The surface this nanobody covers on the sigma factor-binding protein Crl of Moellerella wisconsensis spans loops, strands and neighbouring helices, and mixes hydrophobic side chains with charges of both signs. All structures here are models, and every effect on binding is computed from them rather than measured.

Target sequence: MALPFDYSNGKYLKKFIDLGPYLRALKCQNDQYFFDSLVVCINTKIEPETREFWGWWLDLEKTDSEFVYRYQLGRYDNQGHWQAEPLDNHEVLSPIEQNIQDFHQRLCTVFDTLELKLLPSPQMTKFRLKLIA

Starting nanobody: QVQLVESGGGLVQPGGSLRLSCAASRSLSVDTRVGWYRQAPGKERESVASHLAFDYTEYADSVKGRFTISRDNAKNTVYLQMNSLKPEDTAVYYCTTVPPGGRFRSWGQGTQVTVSS

Predicted complex (target, then binder):
Amino acid sequence: MALPFDYSNGKYLKKFIDLGPYLRALKCQNDQYFFDSLVVCINTKIEPETREFWGWWLDLEKTDSEFVYRYQLGRYDNQGHWQAEPLDNHEVLSPIEQNIQDFHQRLCTVFDTLELKLLPSPQMTKFRLKLIA
Amino acid sequence: QVQLVESGGGLVQPGGSLRLSCAASRSLSVDTRVGWYRQAPGKERESVASHLAFDYTEYADSVKGRFTISRDNAKNTVYLQMNSLKPEDTAVYYCTTVPPGGRFRSWGQGTQVTVSS
């Protein structure tokens, strides 16, 4: 039996809005939730409308009583799309990794409080940052 | 911490228009994401429109083609132009902002929009 979109989305969306500023509410559909953060501007010397950012995004999917998460790092391009790109500049990576780590701790705390199960996606086995709950 | 004050709400007939304004207490960087949420009585707060960094905009399906978000950086003001209003648009409308790398979302206190025949 499929749950009505408003009921399912509204129940968790309300809690996710309060986790921080990263929820992209208009990209969340049914049991799929999307978060992102633009952390470091790549070039501040070009027109603001064409600037790109290094940052991260999170896909969070509910399956039955479990949630599965997948973080990715990359570049937010000037068309508004995330590009998964390797990044090896430590001065850029450090603030991004700190931002993800802080958010992940809050996410885990909320899930513990709600007694809901939060699991990494299989794709997280190759994620460069070891996340600590 | 930026303070946000909405204005421009009120009572309007179906098919009418309103322009909401959101004044920020200090300059918003061009990279700050801004948006409008609304909450009708007995319903969850929902996103209506977002002005993302770089003038990329997103809209809820229920308002596409009728509402337009915009910003005037010189005036530190965010706008929501609402056209072809329907009774189901009745709600308190909230302005919100998130700077890059921000840890918390700033919210206004809201402005009431009532669409009634």

Numbering runs sequentially along each chain, without an antibody numbering scheme. Every change is in the nanobody, and each candidate is built on and compared with the reference, the best design so far.

Q: What does E58Y + F104V do? In CDR2, E58 forms a salt bridge with Crl's R24 and rests on L26, while F104 in CDR3 grazes Crl's P21.

A: The pair is predicted to be neutral, and the reference stays. The nanobody settles in a different pose, with Y58 against Crl's P48 and V104 making no lasting contact, so this says little about whether the original pose can spare the salt bridge.

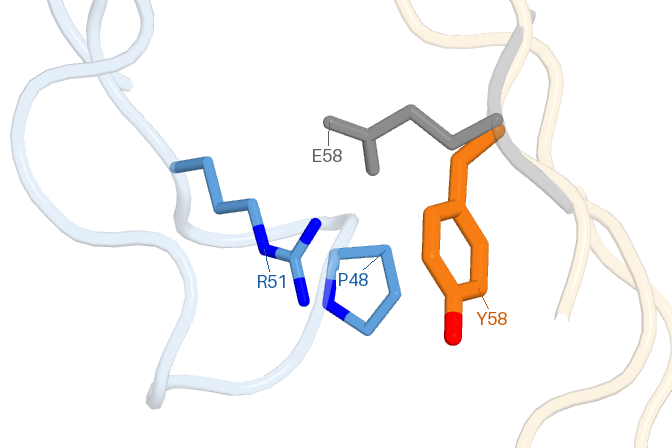
E58Y near Crl's P48 and R51, with the old binder laid onto the new pose; in close-ups, old side chains are gray, new ones orange and target residues blue. In every panel, a dashed line is a polar contact in that particular model; the text goes by what most predictions agree on, which may be fewer bonds.

Q: How does S50P + Y59H fare, when both CDR2 residues only brush Crl's L26?

A: It brings a large predicted loss and is dropped. No reliable pose emerges. Such light contacts do not explain this, though proline may distort the strand that carries it.

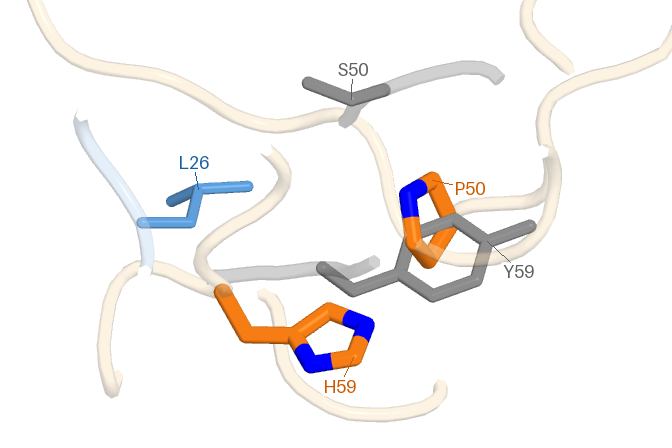
S50P + Y59H beside Crl's L26, overlaid on the reference pose.

Q: What follows from F54E + D55Y + G102I? F54 lies against Crl's P48, E49 and Y76, D55 has no lasting contact, and G102 hydrogen-bonds through its backbone to Crl's Y22.

A: Predicted affinity decreases sharply, the placement becomes uncertain, and the reference stands. Glutamate may be repelled by Crl's E49, and isoleucine may crowd the CDR3 backbone.

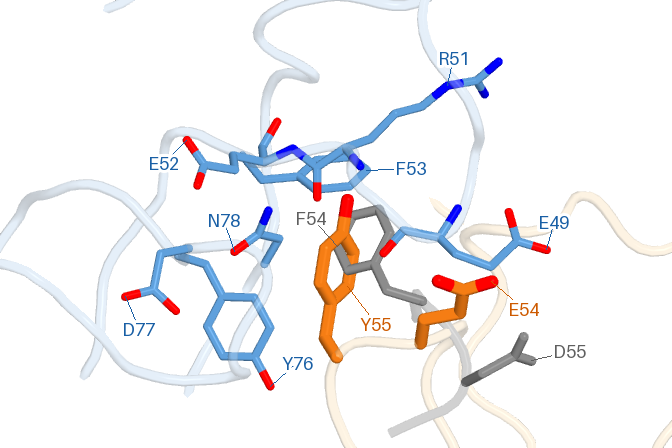
F54E + D55Y near Crl's E49, F53 and Y76, overlaid on the reference pose.

Q: And D55R + Y56F + R103H + R105L? D55 has no steady partner, and Y56 skims Crl's Y76 and Q79. R103 pairs with Crl's D102 but sits near the like-charged R106, while R105 rests on Crl's P21 and hydrogen-bonds to its backbone.

A: This candidate outperforms in silico and becomes the reference. R55 hydrogen-bonds to the backbone of Crl's E49 and N78, and F56 lies along N78, Q79 and G80. H103 sits against Crl's N99 and D102, with a backbone hydrogen bond to R106, while L105 only grazes P21. The nanobody's G101 also gains a backbone bond to N99. Removing an acid near E49 and a positive charge near R106 plausibly helps, though no change is isolated.

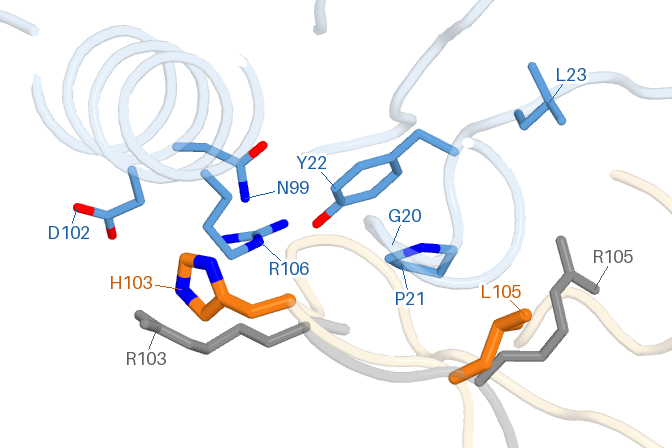
R103H + R105L among Crl's P21, N99, D102 and R106.

Q: What happens with V30P + G101R + G102F + F104L? V30 in CDR1 touches Crl's P48, and F104 now leans on R106. G101 makes backbone hydrogen bonds to Crl's L38 and N99, and G102 lightly meets P21, Y22 and N99.

A: The set is predicted to impair binding severely and is discarded. The model finds no dependable pose, perhaps because bulky replacements for the glycines keep CDR3 from lying close to Crl.

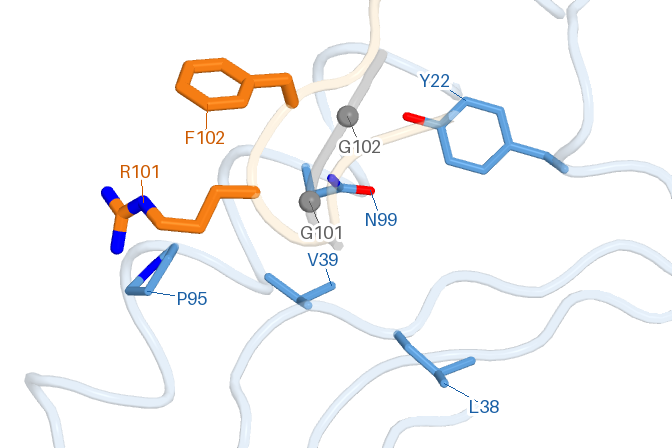
G101R + G102F near Crl's Y22, L38 and N99.

Q: What comes of L52V + P100L, where L52 rests on Crl's R24 and P100 on Crl's F53?

A: The result is a predicted gain, and both changes are carried forward. L100 reaches Crl's L38, V40 and C41 as well as F53. V52 keeps R24 and adds Y76, and the nanobody's A53 now meets Crl's F53. Leucine probably covers this hydrophobic patch more fully than proline, although V52 may share the credit.

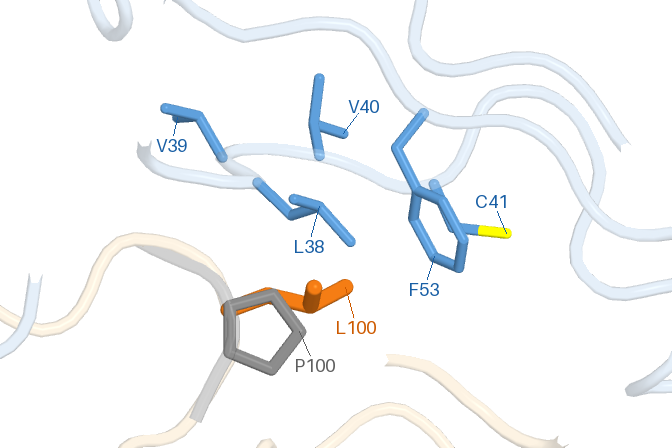
P100L with Crl's L38, V40, C41 and F53.

Q: How does L100F + F104Y compare? L100 contacts Crl's L38, V40, C41 and F53, and F104 contacts R106.

A: It underperforms in silico by a wide margin and is not kept. F100 touches the same residues, but Y104 leaves R106 and barely reaches P21. Despite new contacts from the nanobody's H103 and L105, G101 loses its backbone bonds to Crl's L38 and N99. Either larger side chain may push the loop out of position.

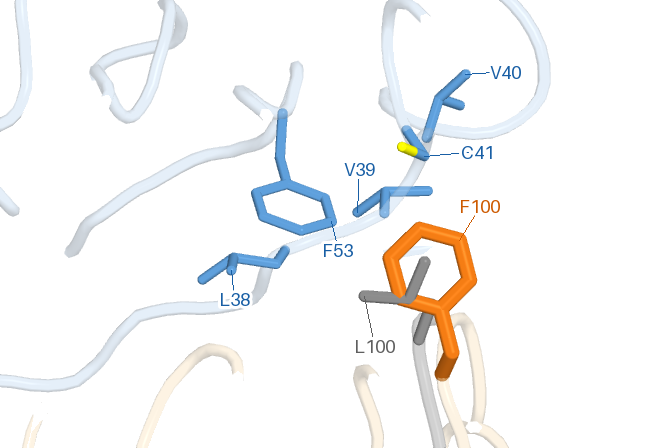
L100F with Crl's L38, V40, C41 and F53.

Q: What is the effect of E58S + Y59V? E58 now forms salt bridges with Crl's R24 and K27, while Y59 brushes L26.

A: The pair is predicted to be strongly deleterious, and the reference holds. No convincing pose is found. Serine cannot supply the charge pairing that probably anchors this pose, though valine may also contribute.

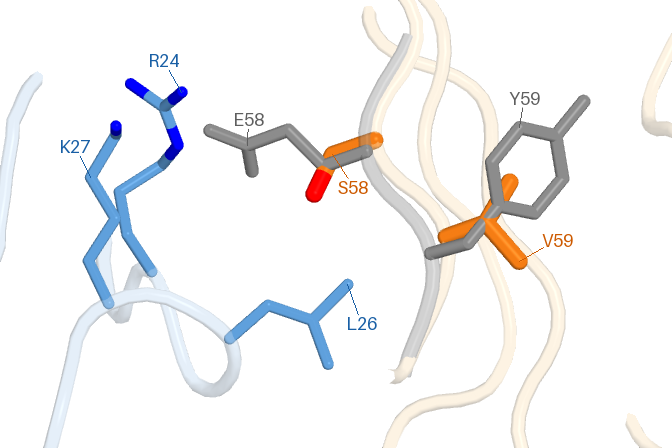
E58S + Y59V near Crl's R24, L26 and K27, overlaid on the reference pose.

Q: What about R33G + R55W? R33 in CDR1 pairs with Crl's D36, close to the like-charged R24. R55 rests on Crl's E49 and hydrogen-bonds to its backbone.

A: Predicted affinity decreases, so neither change stays. G33 has no steady partner, and W55 touches E49 without the hydrogen bond. The framework residues Y37 and S47 also lose Crl's I17 and L26. Both arginines faced acidic residues, so lost charge complementarity is a likely cause.

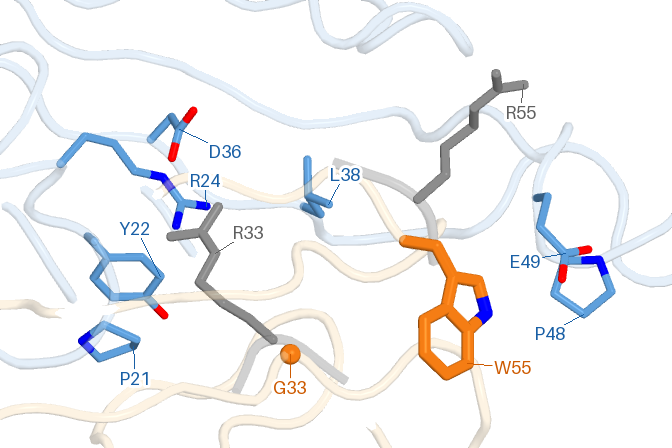
R33G + R55W with Crl's R24, D36 and E49.

Q: Where does D31S + E58A lead? D31 pairs with Crl's R51 and lies against F53, and E58 pairs with Crl's R24 and K27.

A: It leads to a large predicted loss, with no trustworthy pose, and is set aside. Both changes remove an acid facing basic residues, which probably weakens the electrostatic fit, but their shares cannot be separated.

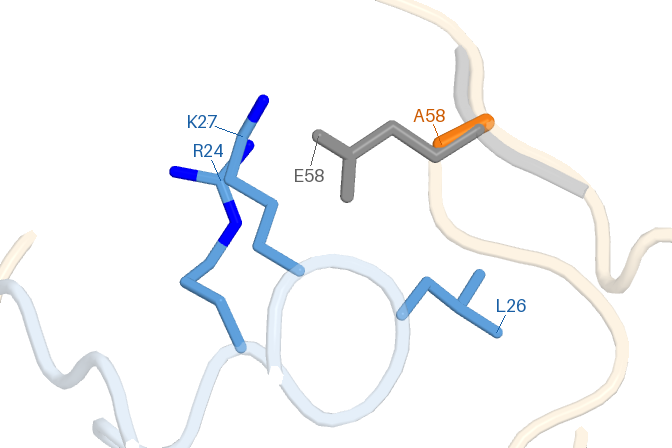
E58A near Crl's R24, L26 and K27, overlaid on the reference pose.

Q: What does Y59L + G102A bring? Y59 grazes Crl's L26, and G102 has a backbone hydrogen bond to Crl's Y22.

A: It is predicted to improve binding and becomes the reference. Both contacts persist, and the nanobody's H103 gains a hydrogen bond to Crl's D102, although R33 loses its salt bridge to D36. The contacts offer no clear explanation. Alanine may steady the loop while fitting where isoleucine and phenylalanine might not.

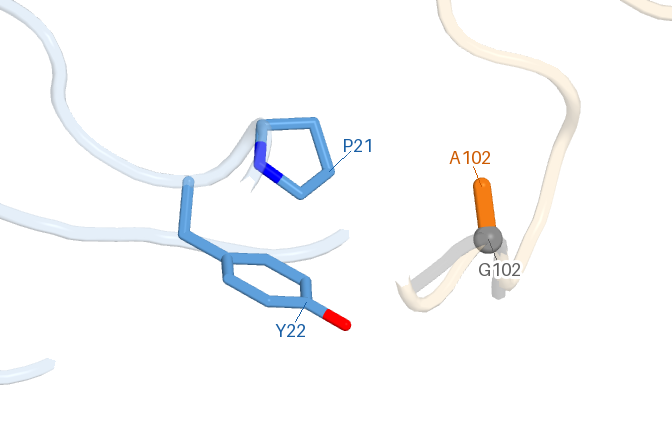
G102A beside Crl's P21 and Y22.

Q: How does F56L + L59M + L105A perform? F56 lies on Crl's Y76, Q79 and G80, L59 skims L26, and L105 rests on P21.

A: Predicted affinity increases, and all three changes are kept. L56 touches its patch only lightly, while M59 and A105 keep the earlier contacts. The nanobody's R33 regains Crl's D36 and meets L38, but R55 loses its hydrogen bonds to the backbone of E49 and N78. Smaller side chains may let the nanobody settle differently, though these mixed shifts leave the cause unclear.

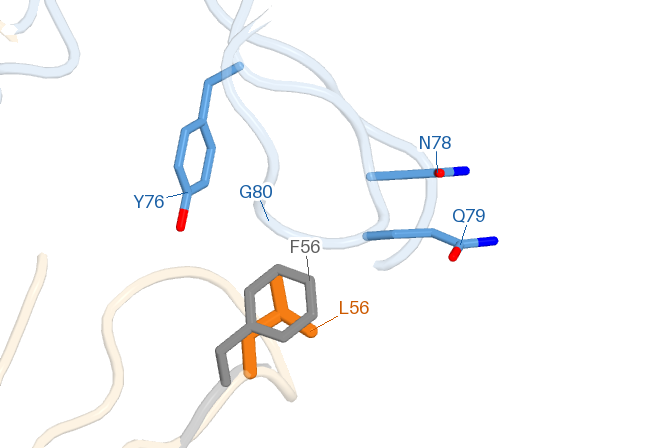
F56L near Crl's Y76, N78, Q79 and G80.

Q: What results from V52L + M59Y + L100P + H103R, which restores the starting residues at these positions? V52 touches Crl's R24, M59 brushes L26, and L100 covers L38, C41 and F53. H103 hydrogen-bonds to Crl's D102 and, through the backbone, to R106.

A: The combination is predicted to be deleterious, and the reference remains. L52 shifts to Crl's L38 and Y76, and Y59 still brushes L26. P100 retains only F53. R103 forms a salt bridge with D102 but lacks the R106 bond, and the nanobody's G101 loses Crl's N99. Thinner hydrophobic packing and fewer backbone bonds probably outweigh the new charge pair.

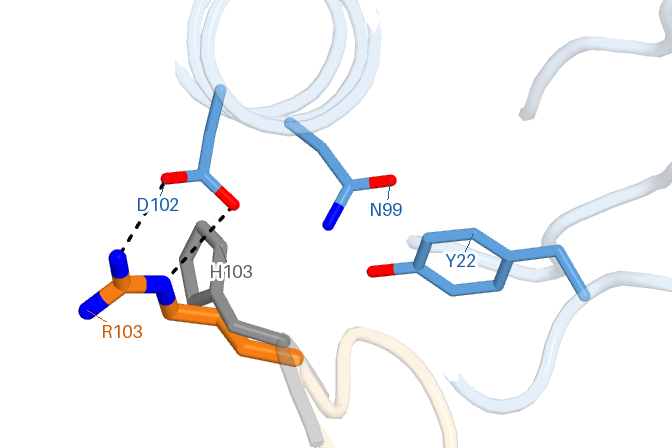
H103R with Crl's Y22, N99 and D102.

Q: How does R33W + E58W + H103N turn out? R33 engages Crl's D36 and L38, E58 pairs with R24 and K27, and H103 bonds to D102 and R106.

A: A steep predicted loss rules it out, and no pose is well supported. The tryptophans remove salt bridges and add bulk, either of which could unseat the nanobody.

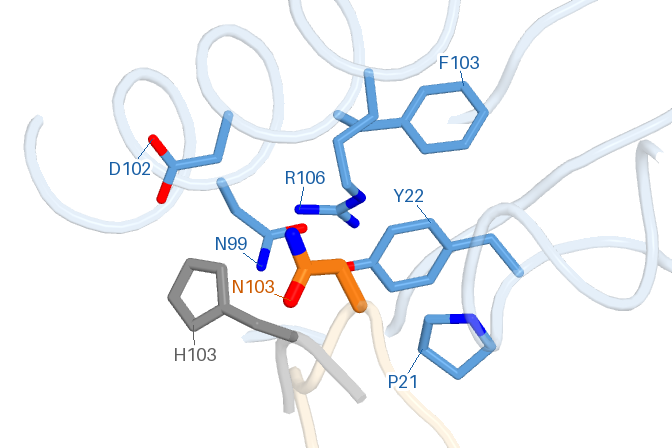
H103N near Crl's N99, D102 and R106, overlaid on the reference pose.

Q: What happens with R33K + E58R + G101Q + H103N? R33 pairs with Crl's D36, and E58 with R24 and K27. G101 makes backbone bonds to Crl's L38 and N99, and H103 bonds to D102 and R106.

A: The set is predicted to impair binding greatly and is not adopted. The placement is unresolved. Lysine preserves the charge at 33, but R58 would face positive residues and Q101 may crowd the backbone bonds.

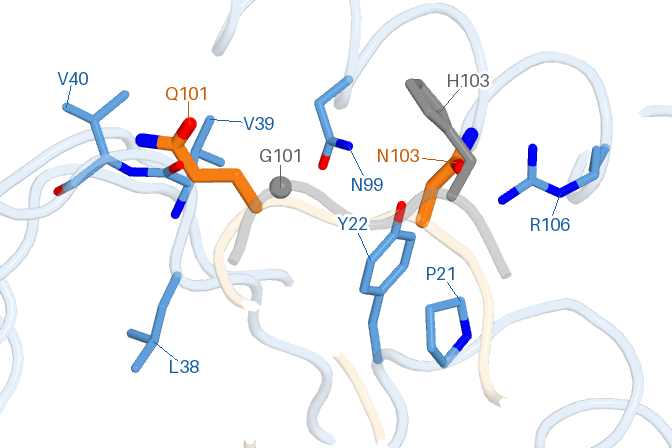
G101Q + H103N near Crl's L38, N99 and R106, overlaid on the reference pose.

The best design overall carries L52V + D55R + Y56L + Y59M + P100L + G102A + R103H + R105A. It far outperforms the start in silico, and its interface is modelled with confidence.

Final nanobody: QVQLVESGGGLVQPGGSLRLSCAASRSLSVDTRVGWYRQAPGKERESVASHVAFRLTEMADSVKGRFTISRDNAKNTVYLQMNSLKPEDTAVYYCTTVPLGAHFASWGQGTQVTVSS

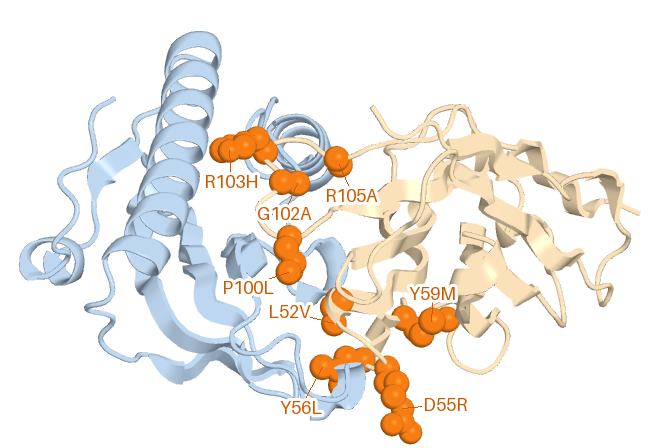
The final complex, with Crl pale blue, the nanobody pale orange and side chains that differ from the start as orange spheres.

Changes always came in groups, so the preferences at single positions are inferences. In CDR3, the predictions favor leucine at 100 on Crl's L38, C41 and F53, glycine at 101 for backbone bonds to L38 and N99, a small residue at 102 beside Y22, and histidine at 103 against D102 and R106.

They also favor matched charges: the nanobody's D31 with Crl's R51, R33 with D36, R55 with E49, and E58 with R24 and K27. The nanobody's V30 and F54 add hydrophobic contact at Crl's P48, as do V98 and A105 at P21, and Y37 and W107 at I17. Positions 56 and 59 touch only lightly and accept aliphatic side chains.

The predictions argue against bulk at nanobody positions 101 and 102, proline at 50, an acid at 54, and the combination of F100 with Y104. They also discourage removing the paired charges: the only candidate that held level without E58 adopted a different pose.